The target is a lipocalin-like domain-containing protein from Flavobacterium sp.

Target sequence: MKNLFYIFFSFLLFSCSGDDANSSVDPIHNPSFSVDFLLNRWSFDKVTLNGTSFGYQNQPNCLKDGFAFLNNPGQVRQYEEQIFTNEDCSANNLNLEWKINEDTISFFFGNQLVLDYKVISLTQDKFVYSYYADINNDNIKDNVTVEAVPYY

Starting binder sequence: GFRSPFMEYEEDEEEPGNYFIEFILNQLIRALRRVERNIDRIENFEAAREVLRDARAALELLAEMGYDEAELRYFERRIDELEAELDRLERRAQ

All structures and effects described here are computed predictions, with none measured by experiment.

## Candidate 1: Arg3Gly

What happens when Arg3, in the loop at the start of the minibinder, loses its side chain?

Result: Arg3Gly scores about level with the starting design, which remains the template, the best design so far and the base for each edit. Neither arginine nor glycine keeps up a contact with the target here. Binder Ile24 loses touch with target Phe54, at no apparent cost.

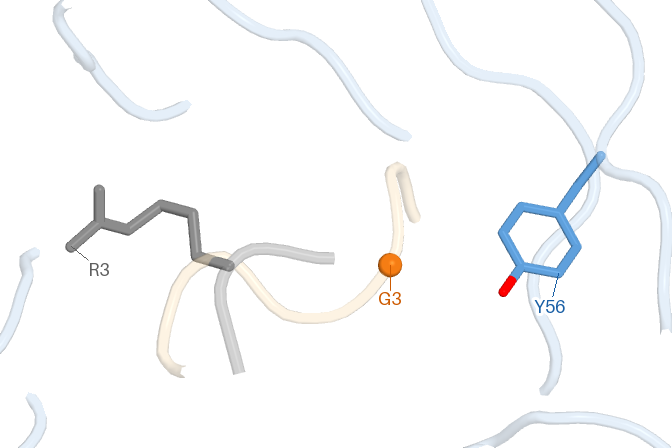
Arg3Gly near target Tyr56, with the old binder overlaid on the new pose, the old side chain gray, the new residue orange and the target blue. Throughout, dashed lines are the polar contacts of just the one model drawn; the discussion ignores those that don't recur across predictions.

## Candidate 2: Arg33Glu

How does the design respond to a charge reversal at Arg33, in the binder's first helix?

Result: Arg33Glu ties roughly with the template and is not kept. Arginine hydrogen-bonds to target Gln59, rests against Pro60 and forms a salt bridge with Glu87, whereas glutamate puts a like charge near Glu87. The binder repositions, however: its Arg30 picks up Gln59 and its Arg37 reaches Pro60, though its Asp54 loses a hydrogen bond to target Gln57. The neighboring arginines may be compensating.

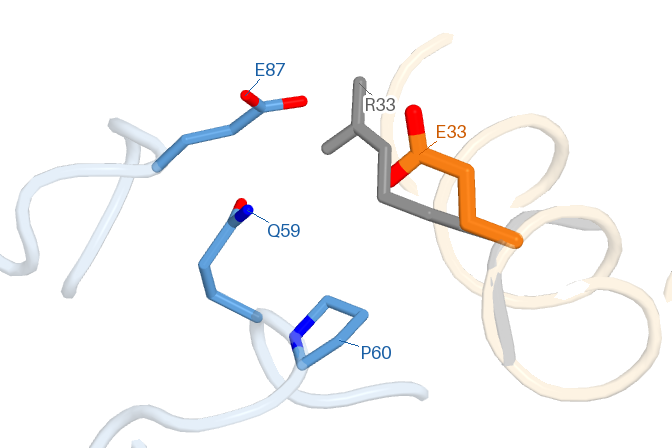
Arg33Glu with target Gln59, Pro60 and Glu87.

## Candidate 3: Phe23Met

Can flexible methionine stand in for the ring of Phe23 in the first helix?

Result: Phe23Met scores far below the template. Phenylalanine lies against target Phe54 and Tyr56, and with methionine the binder has no reliably predicted placement. Methionine is hydrophobic too, but it probably lacks the flat face that suits these aromatic neighbors.

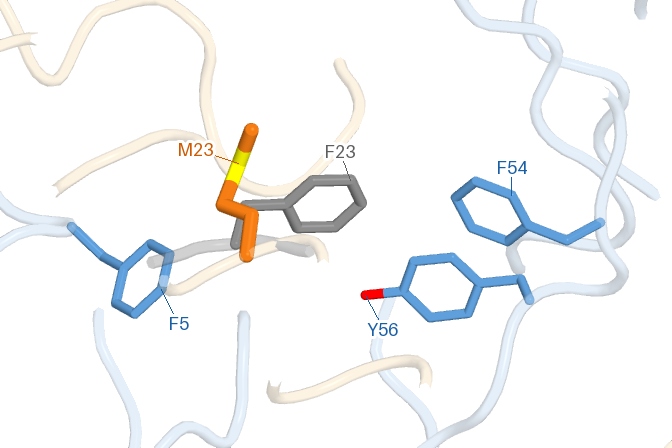
Phe23Met with target Phe5, Phe54 and Tyr56.

## Candidate 4: Phe23Ile

What about isoleucine, a stiffer hydrophobic residue, at the same position?

Result: This candidate also lands far below the template. The ring's contacts with target Phe54 and Tyr56 give way to an uncertain binding arrangement. Isoleucine is shorter and branches close to the backbone, so it may be unable to cover the same surface.

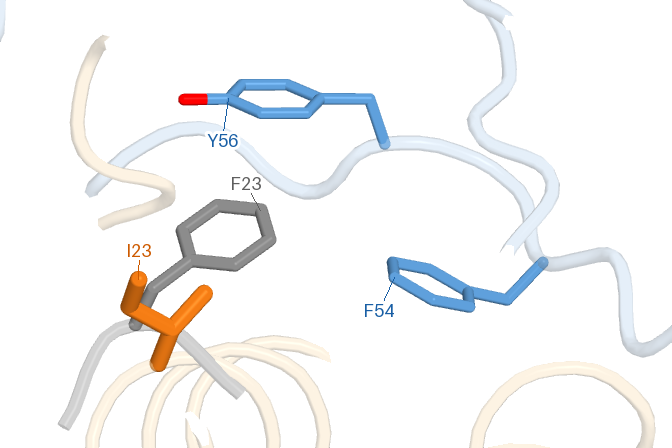
Phe23Ile with target Phe54 and Tyr56.

## Candidate 5: Arg3Gln

Does it matter if the binder's Arg3 becomes neutral but stays polar?

Result: Arg3Gln scores much the same as the template, which stays in place. Like arginine and glycine, glutamine finds no lasting partner on the target, suggesting that this loop position contributes little.

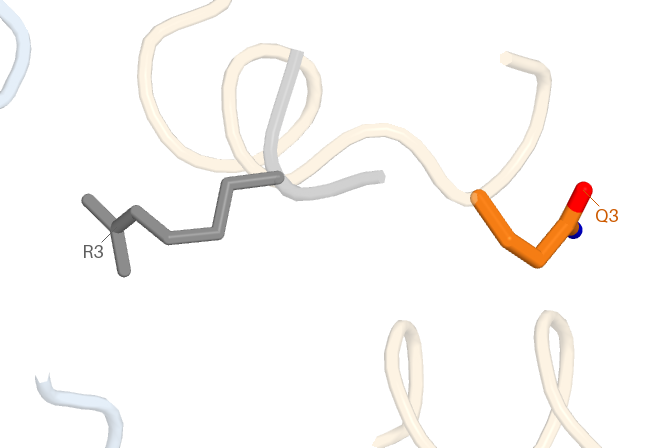
Arg3Gln, with the old binder overlaid on the new pose and no target residue near enough to draw.

## Candidate 6: Arg30Asn

What does a short amide do in place of Arg30 in the first helix?

Result: Arg30Asn scores below the template. Arginine runs along the target loop from Gln57 to Pro60, hydrogen-bonds to the backbones of Gln57 and Phe84, and forms a salt bridge with Asp65. With asparagine, the docking becomes uncertain. Lost reach and lost charge are both plausible causes, and this edit cannot separate them.

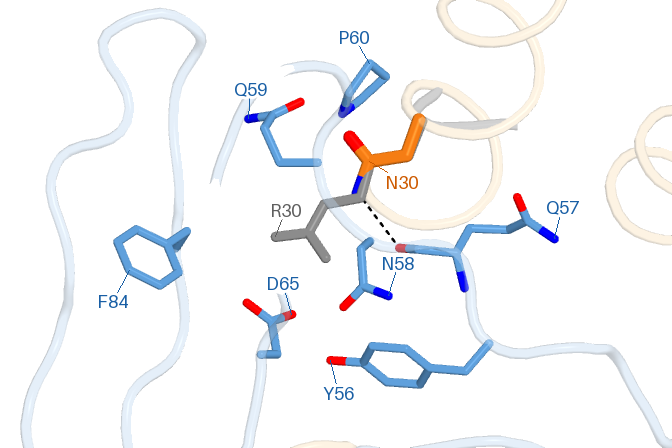
Arg30Asn with target Tyr56 through Pro60, Asp65 and Phe84.

## Candidate 7: Phe2Met

How does methionine fare at Phe2, in the binder's opening loop?

Result: The score hardly moves with Phe2Met, and the edit is left behind. Phenylalanine only grazes target Tyr56, while methionine holds no consistent contact and the binder sits a little differently. There seems to be little here to lose.

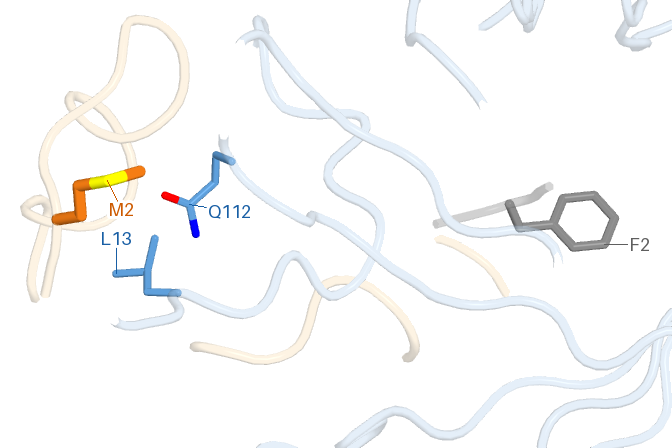
Phe2Met with target Leu13 and Gln112, the old binder overlaid on the new pose.

## Candidate 8: Phe23Lys

Can a long, positively charged side chain take over from the binder's Phe23?

Result: Phe23Lys comes in far below the template. Lysine can in principle interact favorably with aromatic rings, but no dependable complex emerges to replace phenylalanine's fit against target Phe54 and Tyr56. As with methionine and isoleucine, the missing ring is a likely cause.

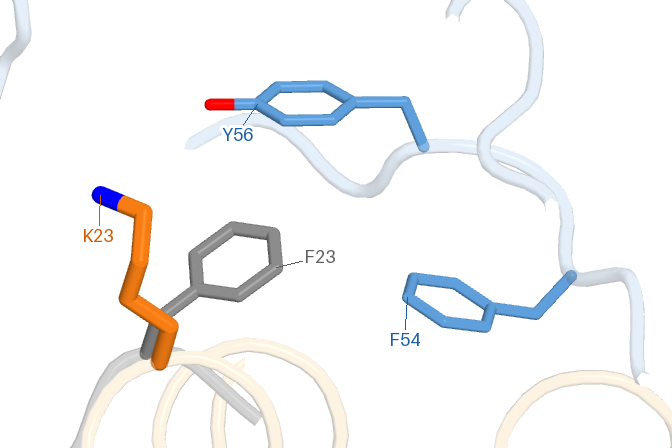
Phe23Lys with target Phe54 and Tyr56.

## Candidate 9: Gln27Glu

What if Gln27, in the first helix, keeps its shape but becomes an acid?

Result: With Gln27Glu, the design drops far below the template. Glutamine nestles against target Phe54, Tyr56 and Gln57 and hydrogen-bonds to the Gln57 backbone. Glutamate leaves the binder's placement unresolved. It cannot donate a hydrogen bond as an amide does, and its charge may be costly to bury beside the rings.

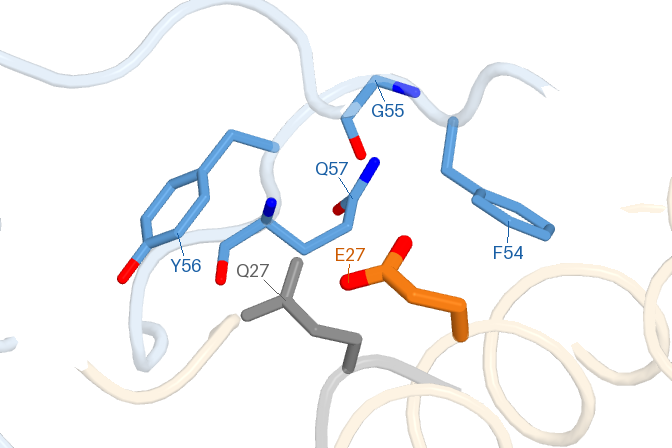
Gln27Glu with target Phe54, Gly55, Tyr56 and Gln57.

## Candidate 10: Asp54Tyr

How does an aromatic ring do at Asp54, in the binder's second helix?

Result: Asp54Tyr scores far below the template. The aspartate sits against target Phe54 and Gly55, with hydrogen bonds to the Gly55 backbone and to Gln57. Tyrosine yields no trustworthy arrangement, probably because a bulky ring cannot reproduce these short-range polar contacts.

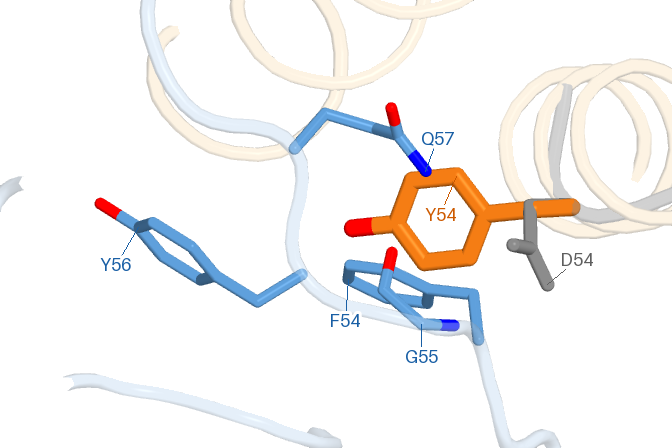
Asp54Tyr overlaid on the template's pose, with target Phe54, Gly55, Tyr56 and Gln57.

## Candidate 11: Asp54Leu

And what of leucine, which is closer in size to the binder's Asp54?

Result: Far below the template is where Asp54Leu ends up too. Its side chain cannot form aspartate's hydrogen bonds to target Gly55 and Gln57, and the modelled complex is again uncertain. Taken with tyrosine, this suggests that the site needs a compact polar group.

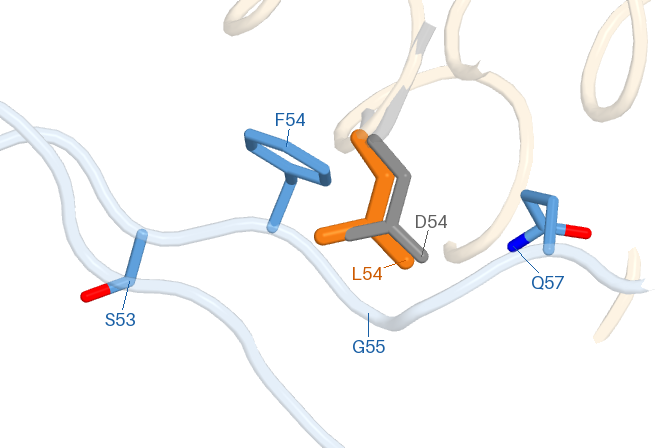
Asp54Leu overlaid on the template's pose, with target Ser53, Phe54, Gly55 and Gln57.

## Candidate 12: Gln27Asn

What happens if the binder's Gln27 keeps its amide but is shortened by a carbon?

Result: Gln27Asn falls far below the template. No clear docking replaces glutamine's fit against target Phe54, Tyr56 and Gln57, and the shorter amide may not reach the Gln57 backbone. Glutamate keeps the length and asparagine the chemistry, so the position appears to need both.

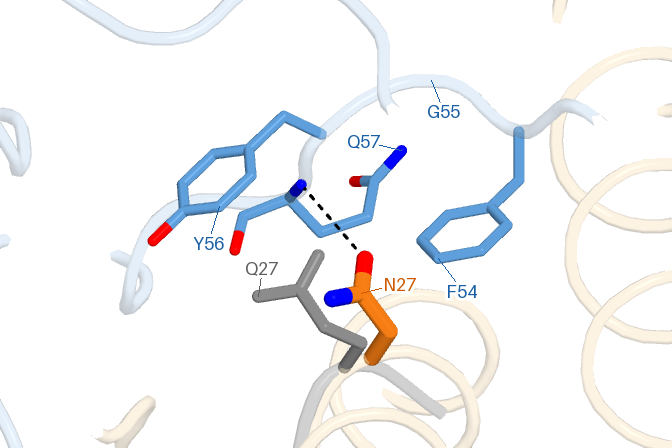
Gln27Asn with target Phe54, Gly55, Tyr56 and Gln57.

## Candidate 13: Phe23Leu

Can leucine, hydrophobic and well suited to helices, replace the binder's Phe23?

Result: Phe23Leu scores far below the template. The prediction cannot settle where the binder sits once the ring beside target Phe54 and Tyr56 is gone. Methionine, isoleucine, lysine and leucine all lack that ring, which points to aromatic shape mattering beyond hydrophobicity alone.

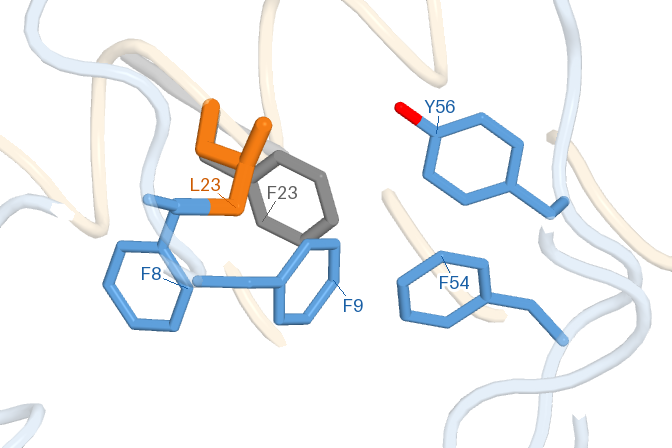
Phe23Leu with target Phe8, Phe9, Phe54 and Tyr56.

## Candidate 14: Glu60Asn

What is the effect of a shorter, neutral residue at Glu60 in the second helix?

Result: Glu60Asn scores on a par with the template and is not adopted. Glutamate merely brushes target Thr52. Asparagine makes no persistent contact, and the binder adjusts its position, so that light touch appears dispensable.

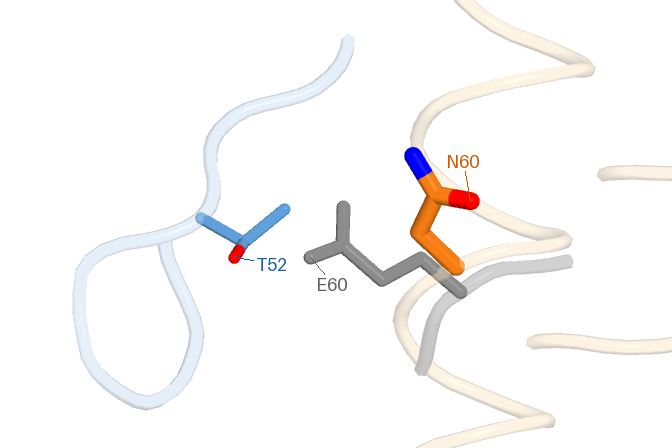
Glu60Asn with target Thr52.

## Candidate 15: Phe2Val

How does a small, branched residue do in place of the binder's Phe2?

Result: Phe2Val comes out about even, leaving the template unchanged. The binder moves, trading a faint contact with target Tyr56 for an equally faint one with Gln112. As with methionine, the opening loop seems indifferent to losing this ring.

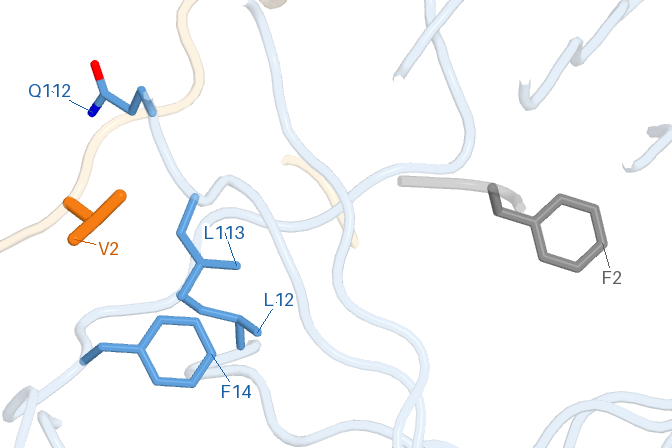
Phe2Val with target Leu12, Phe14, Gln112 and Leu113, the old binder overlaid on the new pose.

## Candidate 16: Phe20Trp

What does a larger ring system do at Phe20 in the first helix?

Result: Phe20Trp scores far above the template and takes its place. Phenylalanine contacts target Ala133 and Ile135. Tryptophan keeps these and also reaches Leu49, Tyr131 and Val144, so its broader face likely fills a hydrophobic patch that was only partly covered. Elsewhere, binder Phe6 meets target Val114, while binder Ile24 leaves target Phe54.

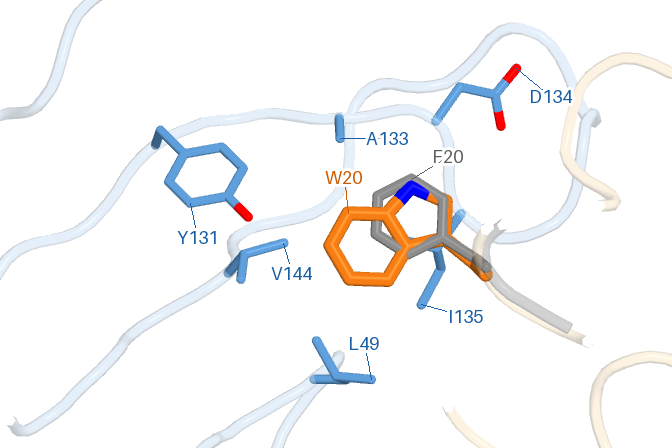
Phe20Trp with target Leu49, Tyr131, Ala133, Asp134, Ile135 and Val144.

## Candidate 17: Ala58Met

With Trp20 in place, what happens when Ala58 in the second helix gets a longer side chain?

Result: Ala58Met scores above the template and is kept. Alanine has no regular contact with the target, while methionine reaches target Phe54, plausibly filling spare room beside the ring. Binder Met65 also gains a contact with target Ile135, and binder Phe6 loses the one with Val114.

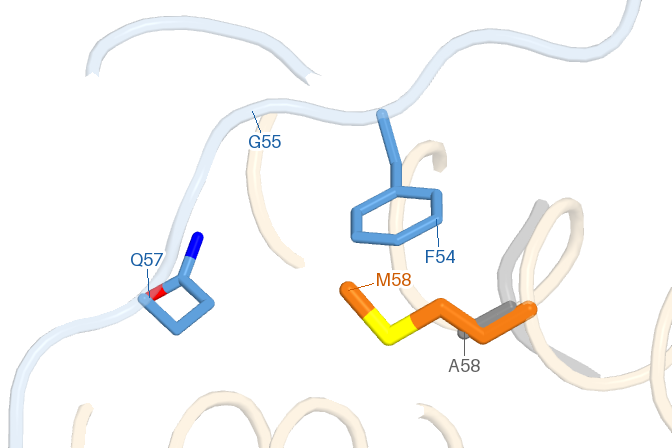
Ala58Met with target Phe54, Gly55 and Gln57.

## What this target wants

The best design carries Phe20Trp+Ala58Met. It scores far above the starting design, and its interface is predicted with confidence.

Final binder sequence: GFRSPFMEYEEDEEEPGNYWIEFILNQLIRALRRVERNIDRIENFEAAREVLRDARAMLELLAEMGYDEAELRYFERRIDELEAELDRLERRAQ

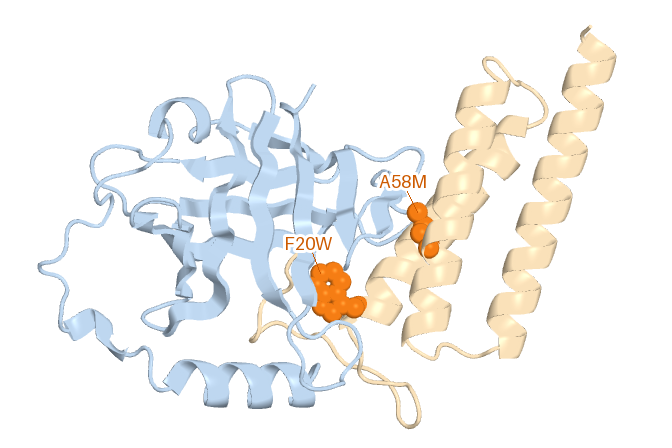
The final complex, with the target pale blue, the binder pale orange and the side chains changed by Phe20Trp+Ala58Met as orange spheres.

The predictions favor fuller coverage of the target's hydrophobic surface. Tryptophan at binder position 20 spans target Leu49, Tyr131, Ala133, Ile135 and Val144, and methionine at 58 adds contact with target Phe54. Binder position 23 prefers phenylalanine, which lies against target Tyr56 in the final model. Binder Ile24, Leu61 and Met65 extend this nonpolar surface, though none was varied.

They also favor precise polar contacts alongside it: the binder's Gln27 amide at the backbone of target Gln57, its compact Asp54 at the backbone of target Gly55, and its long, positive Arg30 at target Asp65 and the nearby backbone. Binder positions 2, 3, 33 and 60 tolerate the edits tried, without gaining from them.

For predicted binding, the changes to avoid are a nonaromatic residue at binder position 23, an acid or shorter amide at 27, a short neutral residue at 30, and a bulky or hydrophobic one at 54.